Engineer: The target is a DUF736 domain-containing protein from Rhizobium, a family whose name marks it as a domain of unknown function. The binder is a nanobody, and its residues are counted straight along the chain, not by an antibody scheme.
Target sequence: MTTIGKFKKSNNNAFSGGIFTVELQSSDVHIIPFSTPVSANAPSHRVIVGGVEIGVAWTRLAPKDGHYLRLDLDEPSFAAPIYADLFKDQIGEGFTLVLARGATPQGGG
Starting binder sequence: EVQLVESGGGLVQAGGSLRLSCVASGINIEDQFMAWYRQPPGNERDWVATIIESRTFYADSVKGRFTVSRDNAKNTLYLQMNSLEPEDTATYYCWDMDLFIWGQGTLVTVSS

Modelled complex:
Amino acid sequence: MTTIGKFKKSNNNAFSGGIFTVELQSSDVHIIPFSTPVSANAPSHRVIVGGVEIGVAWTRLAPKDGHYLRLDLDEPSFAAPIYADLFKDQIGEGFTLVLARGATPQGGG
Amino acid sequence: EVQLVESGGGLVQAGGSLRLSCVASGINIEDQFMAWYRQPPGNERDWVATIIESRTFYADSVKGRFTVSRDNAKNTLYLQMNSLEPEDTATYYCWDMDLFIWGQGTLVTVSS
């Protein structure tokens, strides 16, 4: 429902774009895969904002949406962690970051 | 074909004001998430302002001086720039965040 960012996918399964919320406003966001294979229960990507890692992302599969990334972002200045989902746009080559509802415990997938 | 065309740049004295326009064609600007960037001479493009639906966000260096807005009837994105400083000298670009499309830019030069 609430769009908070837009991203493009680059080579090597990385993403670059921006996040715009009251607590986080940056056009310099990178979502970078870990270099080694990870288990289904571990995060698949690091989230870097302005050169600083502030979170991780998990690759998940939804029946309707296919594969997507769940981001878990936390920074000392935040009142609470930000959870968001990165979905491929239905049209075009972009990706949309949407604020996640009902934050649940992280379990890798 | 989608195009973004910026205009309104020029030479202005420090402390002055300018309003930049970005006219869109091939899309409705109302449906787009839009931004302004600028490229100072010899430097990389820097983010200036973003408008997502009715929400606006600004780089710290321009807060309180610049205002992003749009006029859906004219399919135009605006950047109102007040209290201009020599450091604001740059080519200003309109950016469509949904389509990843730049305009061609409009030059703003702020003299002291």
Where does the binder sit?

Analyst: On a patch built from strands and loops of the target. Target Phe20 is its greasy center, meeting binder Trp47, Thr50, Ile52, Phe57 and Met97. Target Lys6 lies beside it, touched by Phe33 and Met97 and paired in a salt bridge with Asp98. Further along, binder Phe100 rests against target Phe7, Lys8 and Gly94. Every structure and every outcome we discuss, good, bad or neutral, is a computed estimate and not a measurement.

Engineer: The starting design is the first reference, then. Trial 1 is R55Q, in CDR2. What does it do?

Analyst: It scores far below the reference, which stays. Arg55 only grazes target Phe20, and with Gln55 the model finds no placement it trusts. That slight contact doesn't explain so large a drop; losing arginine's positive charge may matter.

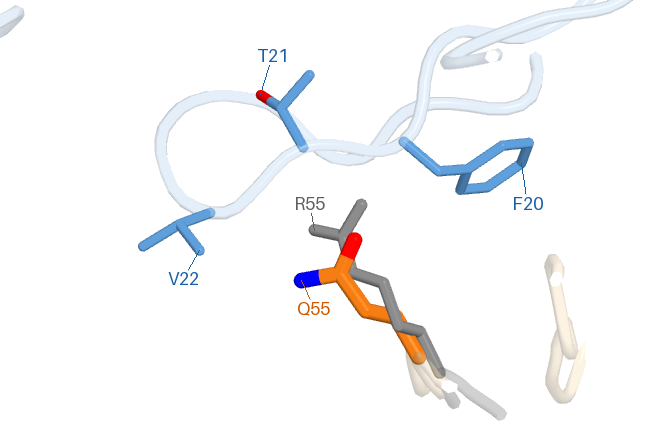
Close-up of R55Q, with the old side chain in gray, the new one in orange and the target's Phe20, Thr21 and Val22 in blue. The close-ups each come from a single predicted structure, whose polar contacts are dashed; the description keeps to bonds found in a majority of the models.

Engineer: Trial 2 stays in CDR2 with I52W, a much larger side chain over target Phe20.

Analyst: This swap scores far below the reference, so Ile52 remains. Ile52 lies against Phe20, while the Trp52 version has no reliable predicted pose. Tryptophan's bulk is probably too much for the space here.

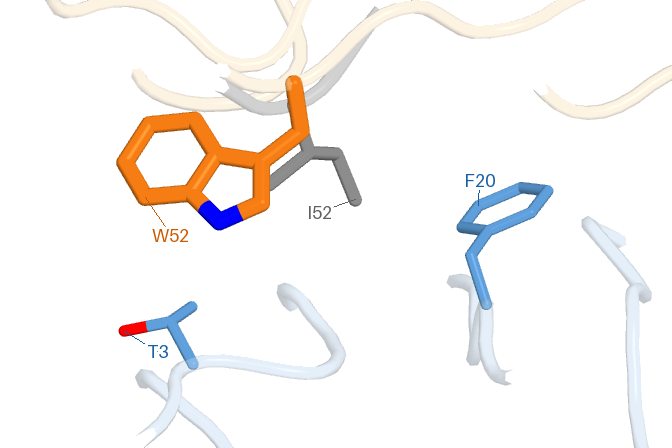
Close-up of I52W, with the target's Thr3 and Phe20.

Engineer: Trial 3 trims an aromatic: F57V, also in CDR2.

Analyst: Far below the reference, which is kept. Phe57 covers target Phe20, Thr21 and Gln25. With Val57 the predicted placement is no longer dependable, perhaps because the smaller side chain cannot cover the same surface.

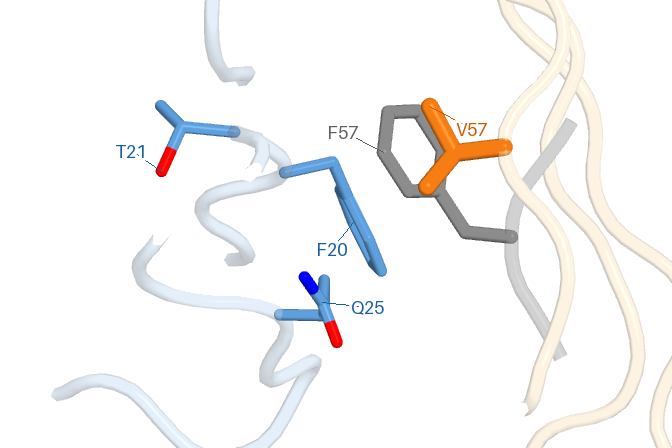
Close-up of F57V, with the target's Phe20, Thr21 and Gln25.

Engineer: Trial 4 returns to position 55 with R55V, trading charge for a small greasy group.

Analyst: It scores far below the reference, and Arg55 stays. Again a residue that merely brushes target Phe20 is replaced, and again the modelled complex loses its trusted arrangement. Valine, like glutamine, lacks arginine's charge, which fits the result without proving the cause.

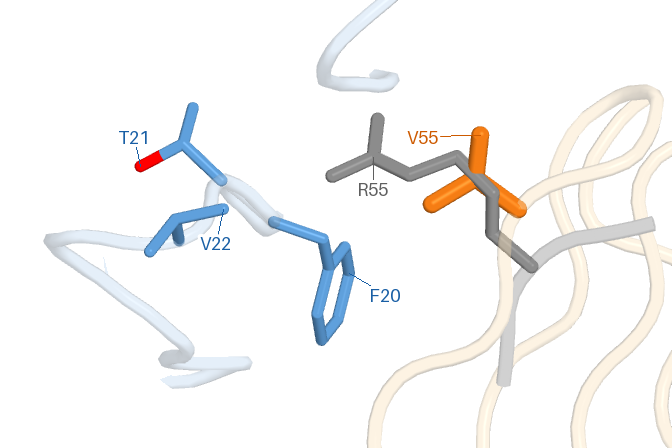
Close-up of R55V, with the target's Phe20, Thr21 and Val22.

Engineer: Histidine is closer in character to arginine. How does R55H fare in trial 5?

Analyst: No better than the others at this position: it scores far below the reference, which is unchanged. The light touch on target Phe20 gives way to a pose the model cannot vouch for. Histidine is shorter and mostly uncharged at neutral pH, so it may be a poor stand-in.

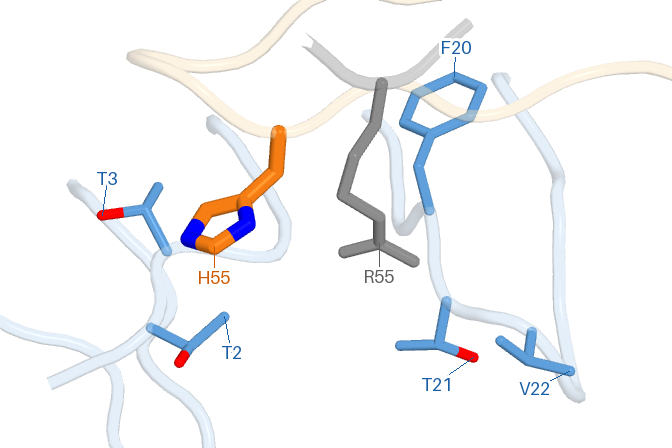
Close-up of R55H, with the target's Thr2, Thr3, Phe20, Thr21 and Val22.

Engineer: Trial 6 moves to CDR3 with M97Y, bringing an aromatic ring to target Lys6 and Phe20.

Analyst: It scores level with the reference, so Met97 is retained. Tyr97 keeps both of methionine's contacts, Lys6 and Phe20. Nearby, binder Phe33 also gains contact with target Gly5 and Phe20, yet the prediction doesn't improve. The likeliest reading is that tyrosine simply does the same job as methionine here.

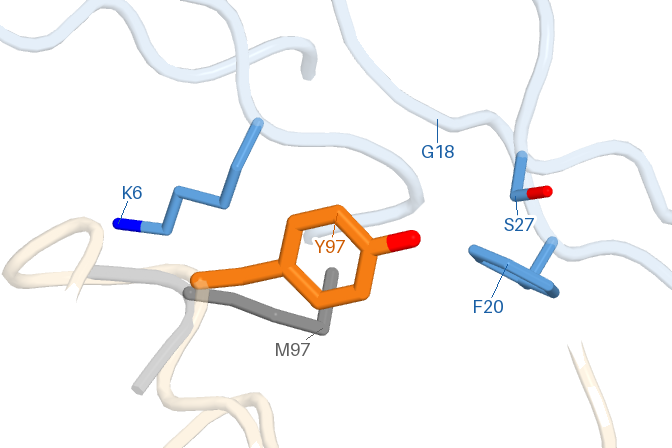
Close-up of M97Y, with the target's Lys6, Gly18, Phe20 and Ser27.

Engineer: Trial 7 is F100E, which puts a negative charge near target Lys8.

Analyst: It scores far below the reference, and Phe100 stays. The phenylalanine sits against target Phe7, Lys8 and Gly94; with Glu100 no convincing pose remains. An opposite charge nearby is evidently not enough, probably because glutamate is a poor replacement for a greasy ring beside Phe7.

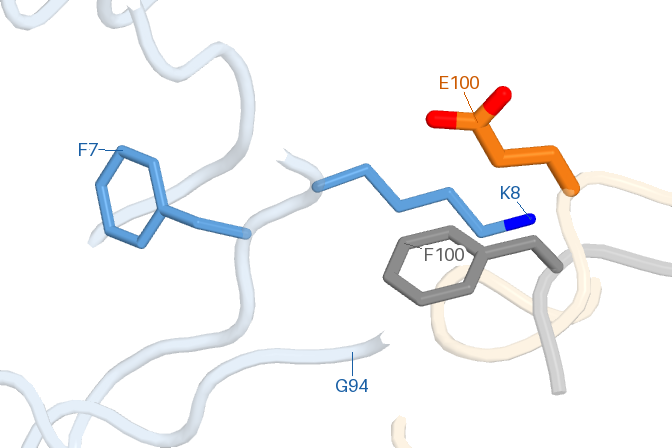
Close-up of F100E, with the target's Phe7, Lys8 and Gly94.

Engineer: Does a greasy but flexible side chain do the job? Trial 8 is F100M.

Analyst: F100M scores far below the reference, which carries on unchanged. The contacts with target Phe7, Lys8 and Gly94 can no longer be relied on, since the model is unsure where the binder goes. Methionine is hydrophobic but has no ring, so the flat aromatic shape may be what counts.

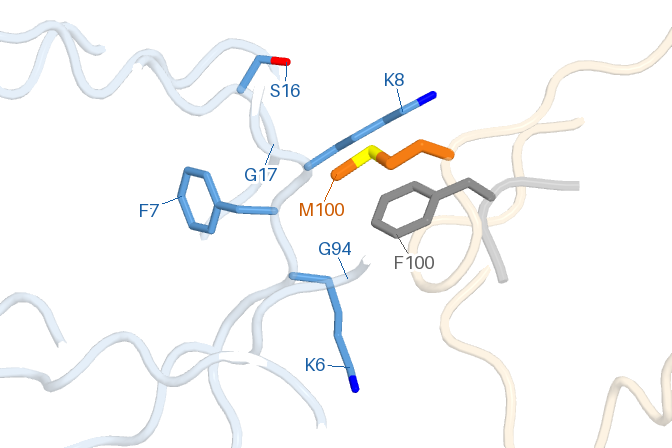
Close-up of F100M, with the target's Lys6, Phe7, Lys8, Ser16, Gly17 and Gly94.

Engineer: Trial 9 goes back to position 55 with R55F, an aromatic within reach of target Phe20.

Analyst: Here too the swap scores far below the reference, and arginine is kept. Arg55's faint contact with Phe20 is replaced by an untrustworthy pose. Phenylalanine is large and greasy but uncharged, so size alone doesn't appear to replace arginine.

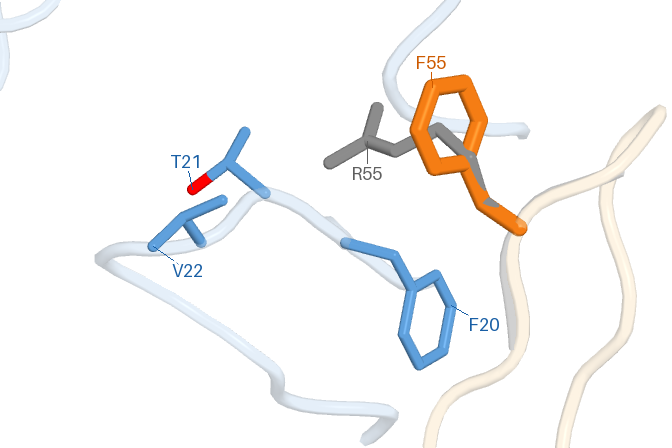
Close-up of R55F, the variant laid onto the earlier design's pose, with the target's Phe20, Thr21 and Val22.

Engineer: Trial 10 keeps the ring at position 100 and adds a hydroxyl: F100Y.

Analyst: It scores far below the reference, so Phe100 holds its place. Even this close relative leaves the model without a settled pose against target Phe7, Lys8 and Gly94. The added polar group is the only difference, and it may sit badly there.

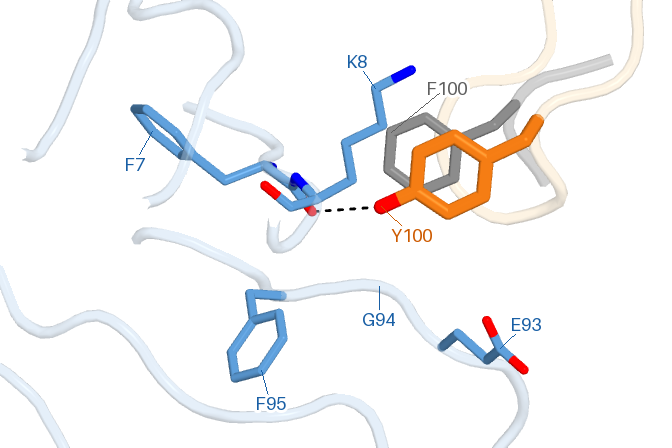
Close-up of F100Y, with the target's Phe7, Lys8, Glu93, Gly94 and Phe95.

Engineer: Trial 11 is F57T, small and polar where the ring covers target Phe20, Thr21 and Gln25.

Analyst: Far below the reference, which stands. With Thr57, those three contacts give way to an uncertain placement. Like valine, threonine is much smaller than phenylalanine, and lost coverage is a reasonable explanation for both.

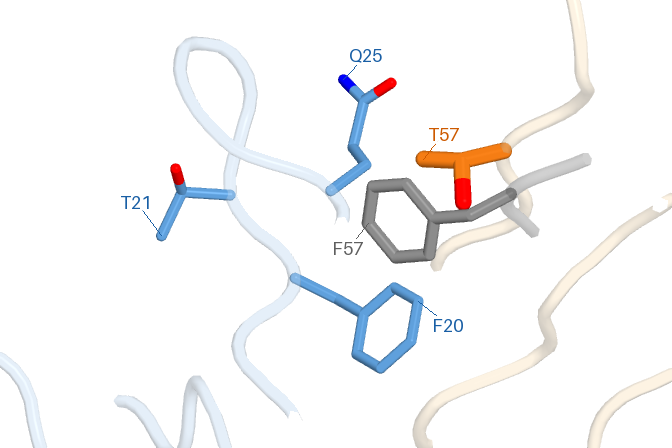
Close-up of F57T, with the target's Phe20, Thr21 and Gln25.

Engineer: Trial 12 tests the charged pair: D98S, in CDR3.

Analyst: It scores below the reference, though not drastically, and Asp98 stays. Asp98 forms a salt bridge with target Lys6; Ser98 makes only slight contact with that lysine. Serine has no charge to offer, which likely accounts for the predicted loss.

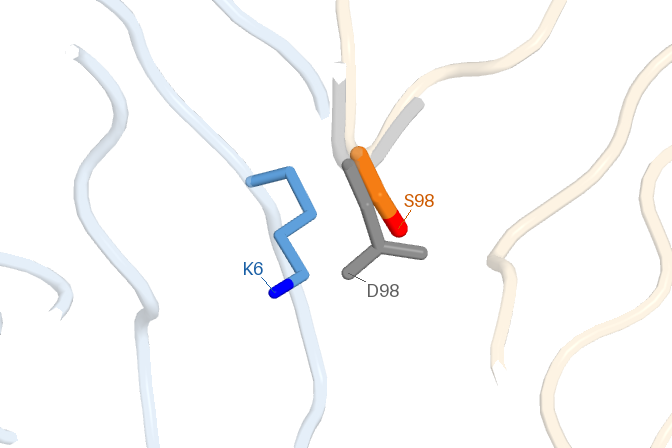
Close-up of D98S, with the target's Lys6.

Engineer: Trial 13 revisits position 97 with M97W, the largest side chain available.

Analyst: This one scores above the reference and becomes the new reference, so Trp97 is carried forward. Met97 touches target Lys6 and Phe20; Trp97 keeps both and adds Gly17, Gly18 and Ser27. Its broad surface probably helps, as the glycines leave room for a large flat group.

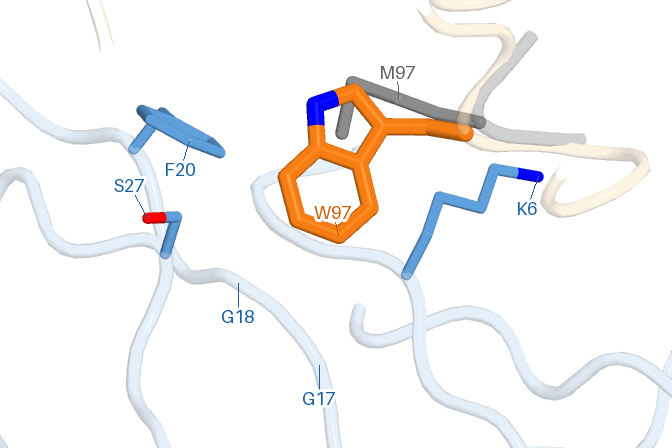
Close-up of M97W, with the target's Lys6, Gly17, Gly18, Phe20 and Ser27.

Engineer: Starting from that reference, trial 14 is W97V.

Analyst: It scores far below the reference, and Trp97 is kept. Tryptophan's five contacts, Lys6, Gly17, Gly18, Phe20 and Ser27, are replaced by a pose without credible support. Valine is probably too small to span that surface.

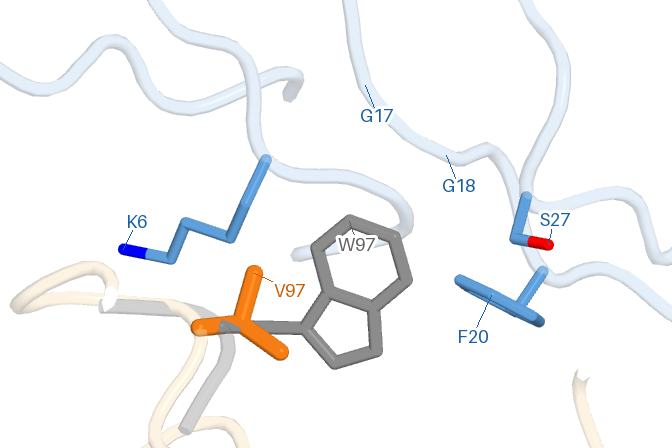
Close-up of W97V, with the target's Lys6, Gly17, Gly18, Phe20 and Ser27.

Engineer: Trial 15 turns to CDR1 with F33V, shrinking the side chain that meets target Thr3 and Lys6.

Analyst: F33V scores above the reference and replaces it, so Val33 now joins Trp97. Val33 keeps Lys6 but gives up Thr3. Binder Ile52 picks up Thr3 instead, and Asp98 now lies against Lys6 as well. The smaller side chain may let its neighbors settle closer.

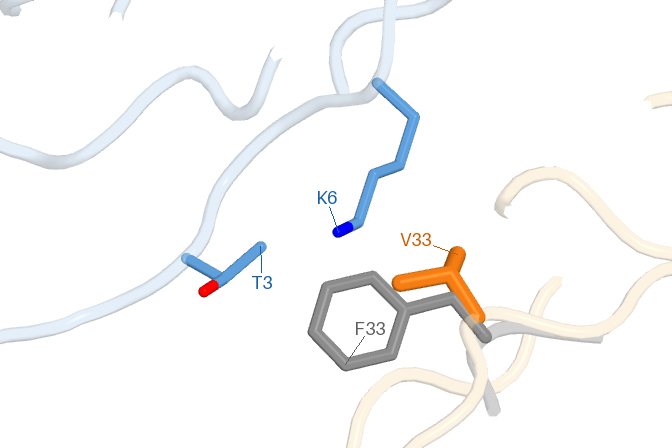
Close-up of F33V, with the target's Thr3 and Lys6.

Engineer: With both swaps in place, trial 16 is F100P.

Analyst: It scores far below the reference, and Phe100 remains. Pro100 makes only marginal contact with target Lys8, losing Phe7 and Gly94. The backbone of binder Leu99 gains a hydrogen bond to Lys8, but Trp97 loses Ser27 and Asp98 no longer rests against Lys6. Proline's small, ringed but non-aromatic side chain seems unable to fill phenylalanine's role.

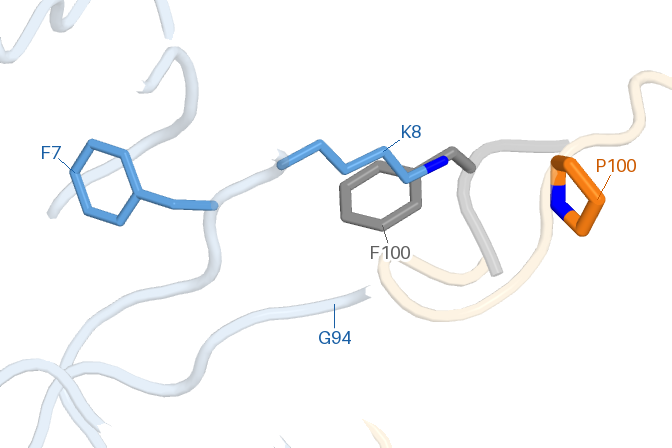
Close-up of F100P, with the target's Phe7, Lys8 and Gly94.

Engineer: Trial 17 is F100L, greasy and a little smaller than phenylalanine.

Analyst: It scores below the reference, which is retained. Leu100 keeps target Lys8 and gains Glu93, but loses Phe7 and Gly94. Trp97 shifts too, reaching Phe7 while giving up Gly18, Phe20 and Ser27. Without the aromatic ring, position 100 probably holds this part of the interface less well.

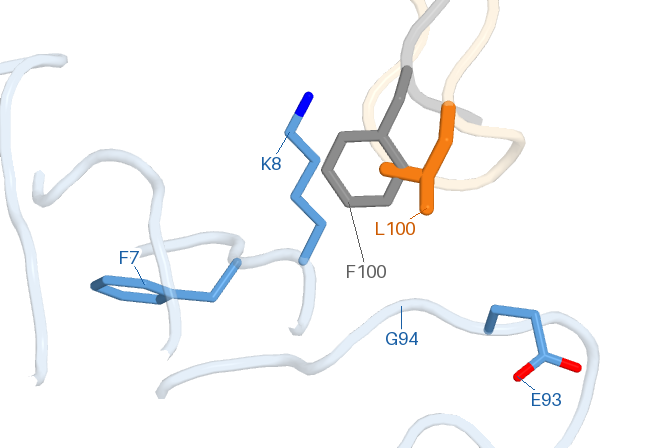
Close-up of F100L, with the target's Phe7, Lys8, Glu93 and Gly94.

Engineer: Trial 18 is Y58L, in CDR2, near target Gln25.

Analyst: It scores level with the reference, so Tyr58 stays. Both tyrosine and leucine make only passing contact with Gln25. A side chain this marginal probably has little influence on the predicted interface.

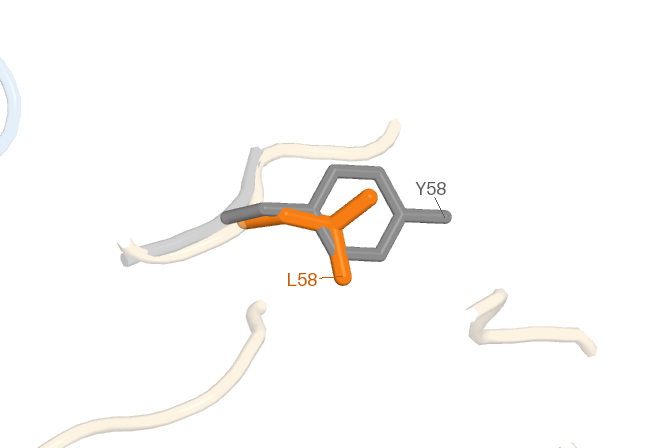
Close-up of Y58L, where no target residue is close enough to be drawn.

Engineer: Trial 19 repeats F100Y, now with Val33 and Trp97 present.

Analyst: It scores below the reference, and Phe100 stays. This time the pose can be read: Tyr100's side chain hydrogen-bonds to the backbone of target Phe7, Lys8 and Ser16 and still touches Phe7 and Lys8, but loses Gly94. The contacts don't clearly explain the drop; a polar hydroxyl may simply suit this spot less than a plain ring.

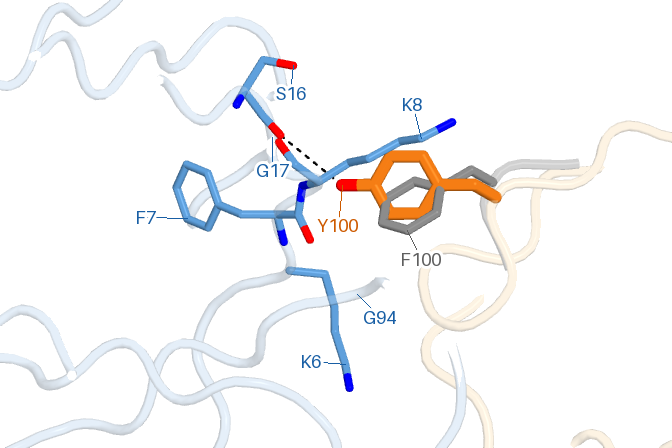
Close-up of F100Y, with the target's Lys6, Phe7, Lys8, Ser16, Gly17 and Gly94.

Engineer: Which design is the overall best, and how does it compare with the start?

Analyst: The one carrying M97W and F33V. It scores far above the starting design, and its predicted interface is a confident one.
Final binder sequence: EVQLVESGGGLVQAGGSLRLSCVASGINIEDQVMAWYRQPPGNERDWVATIIESRTFYADSVKGRFTVSRDNAKNTLYLQMNSLEPEDTATYYCWDWDLFIWGQGTLVTVSS

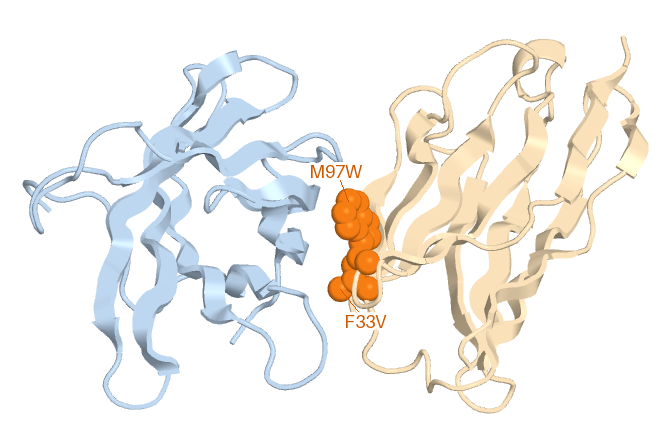
The whole final complex, target in pale blue and binder in pale orange, with the side chains that differ from the start as orange spheres.

Engineer: So what does this target want from a binder?

Analyst: The predictions favor a broad greasy surface over target Phe20, flanked by a negative charge for Lys6. Position 97 does best with tryptophan: tyrosine only matches methionine, and valine fails badly. Position 57 needs phenylalanine's size, since both smaller replacements lose heavily, while Ile52 should not become tryptophan. Trp47 and Thr50 also touch Phe20, but no trial tests them.

At position 98, aspartate is favored for its salt bridge with Lys6, although target Asp89 is close by with the same charge. At position 33, valine is preferred to phenylalanine, at least once Trp97 is present.

Position 100 calls for phenylalanine. Acidic, flexible, smaller and hydroxyl-bearing replacements all score lower, even when tyrosine gains hydrogen bonds. Arg55 is also best left alone: four different replacements fail. In the final model its side chain hydrogen-bonds to the backbone of target Thr3, which may be part of the reason. Position 58 looks tolerant, though leucine is the only alternative tried.

The main things to avoid, then, are shrinking the large side chains at 57 and 97, replacing Phe100, and giving up the charges at 55 and 98. Whether any of these designs really binds remains unknown.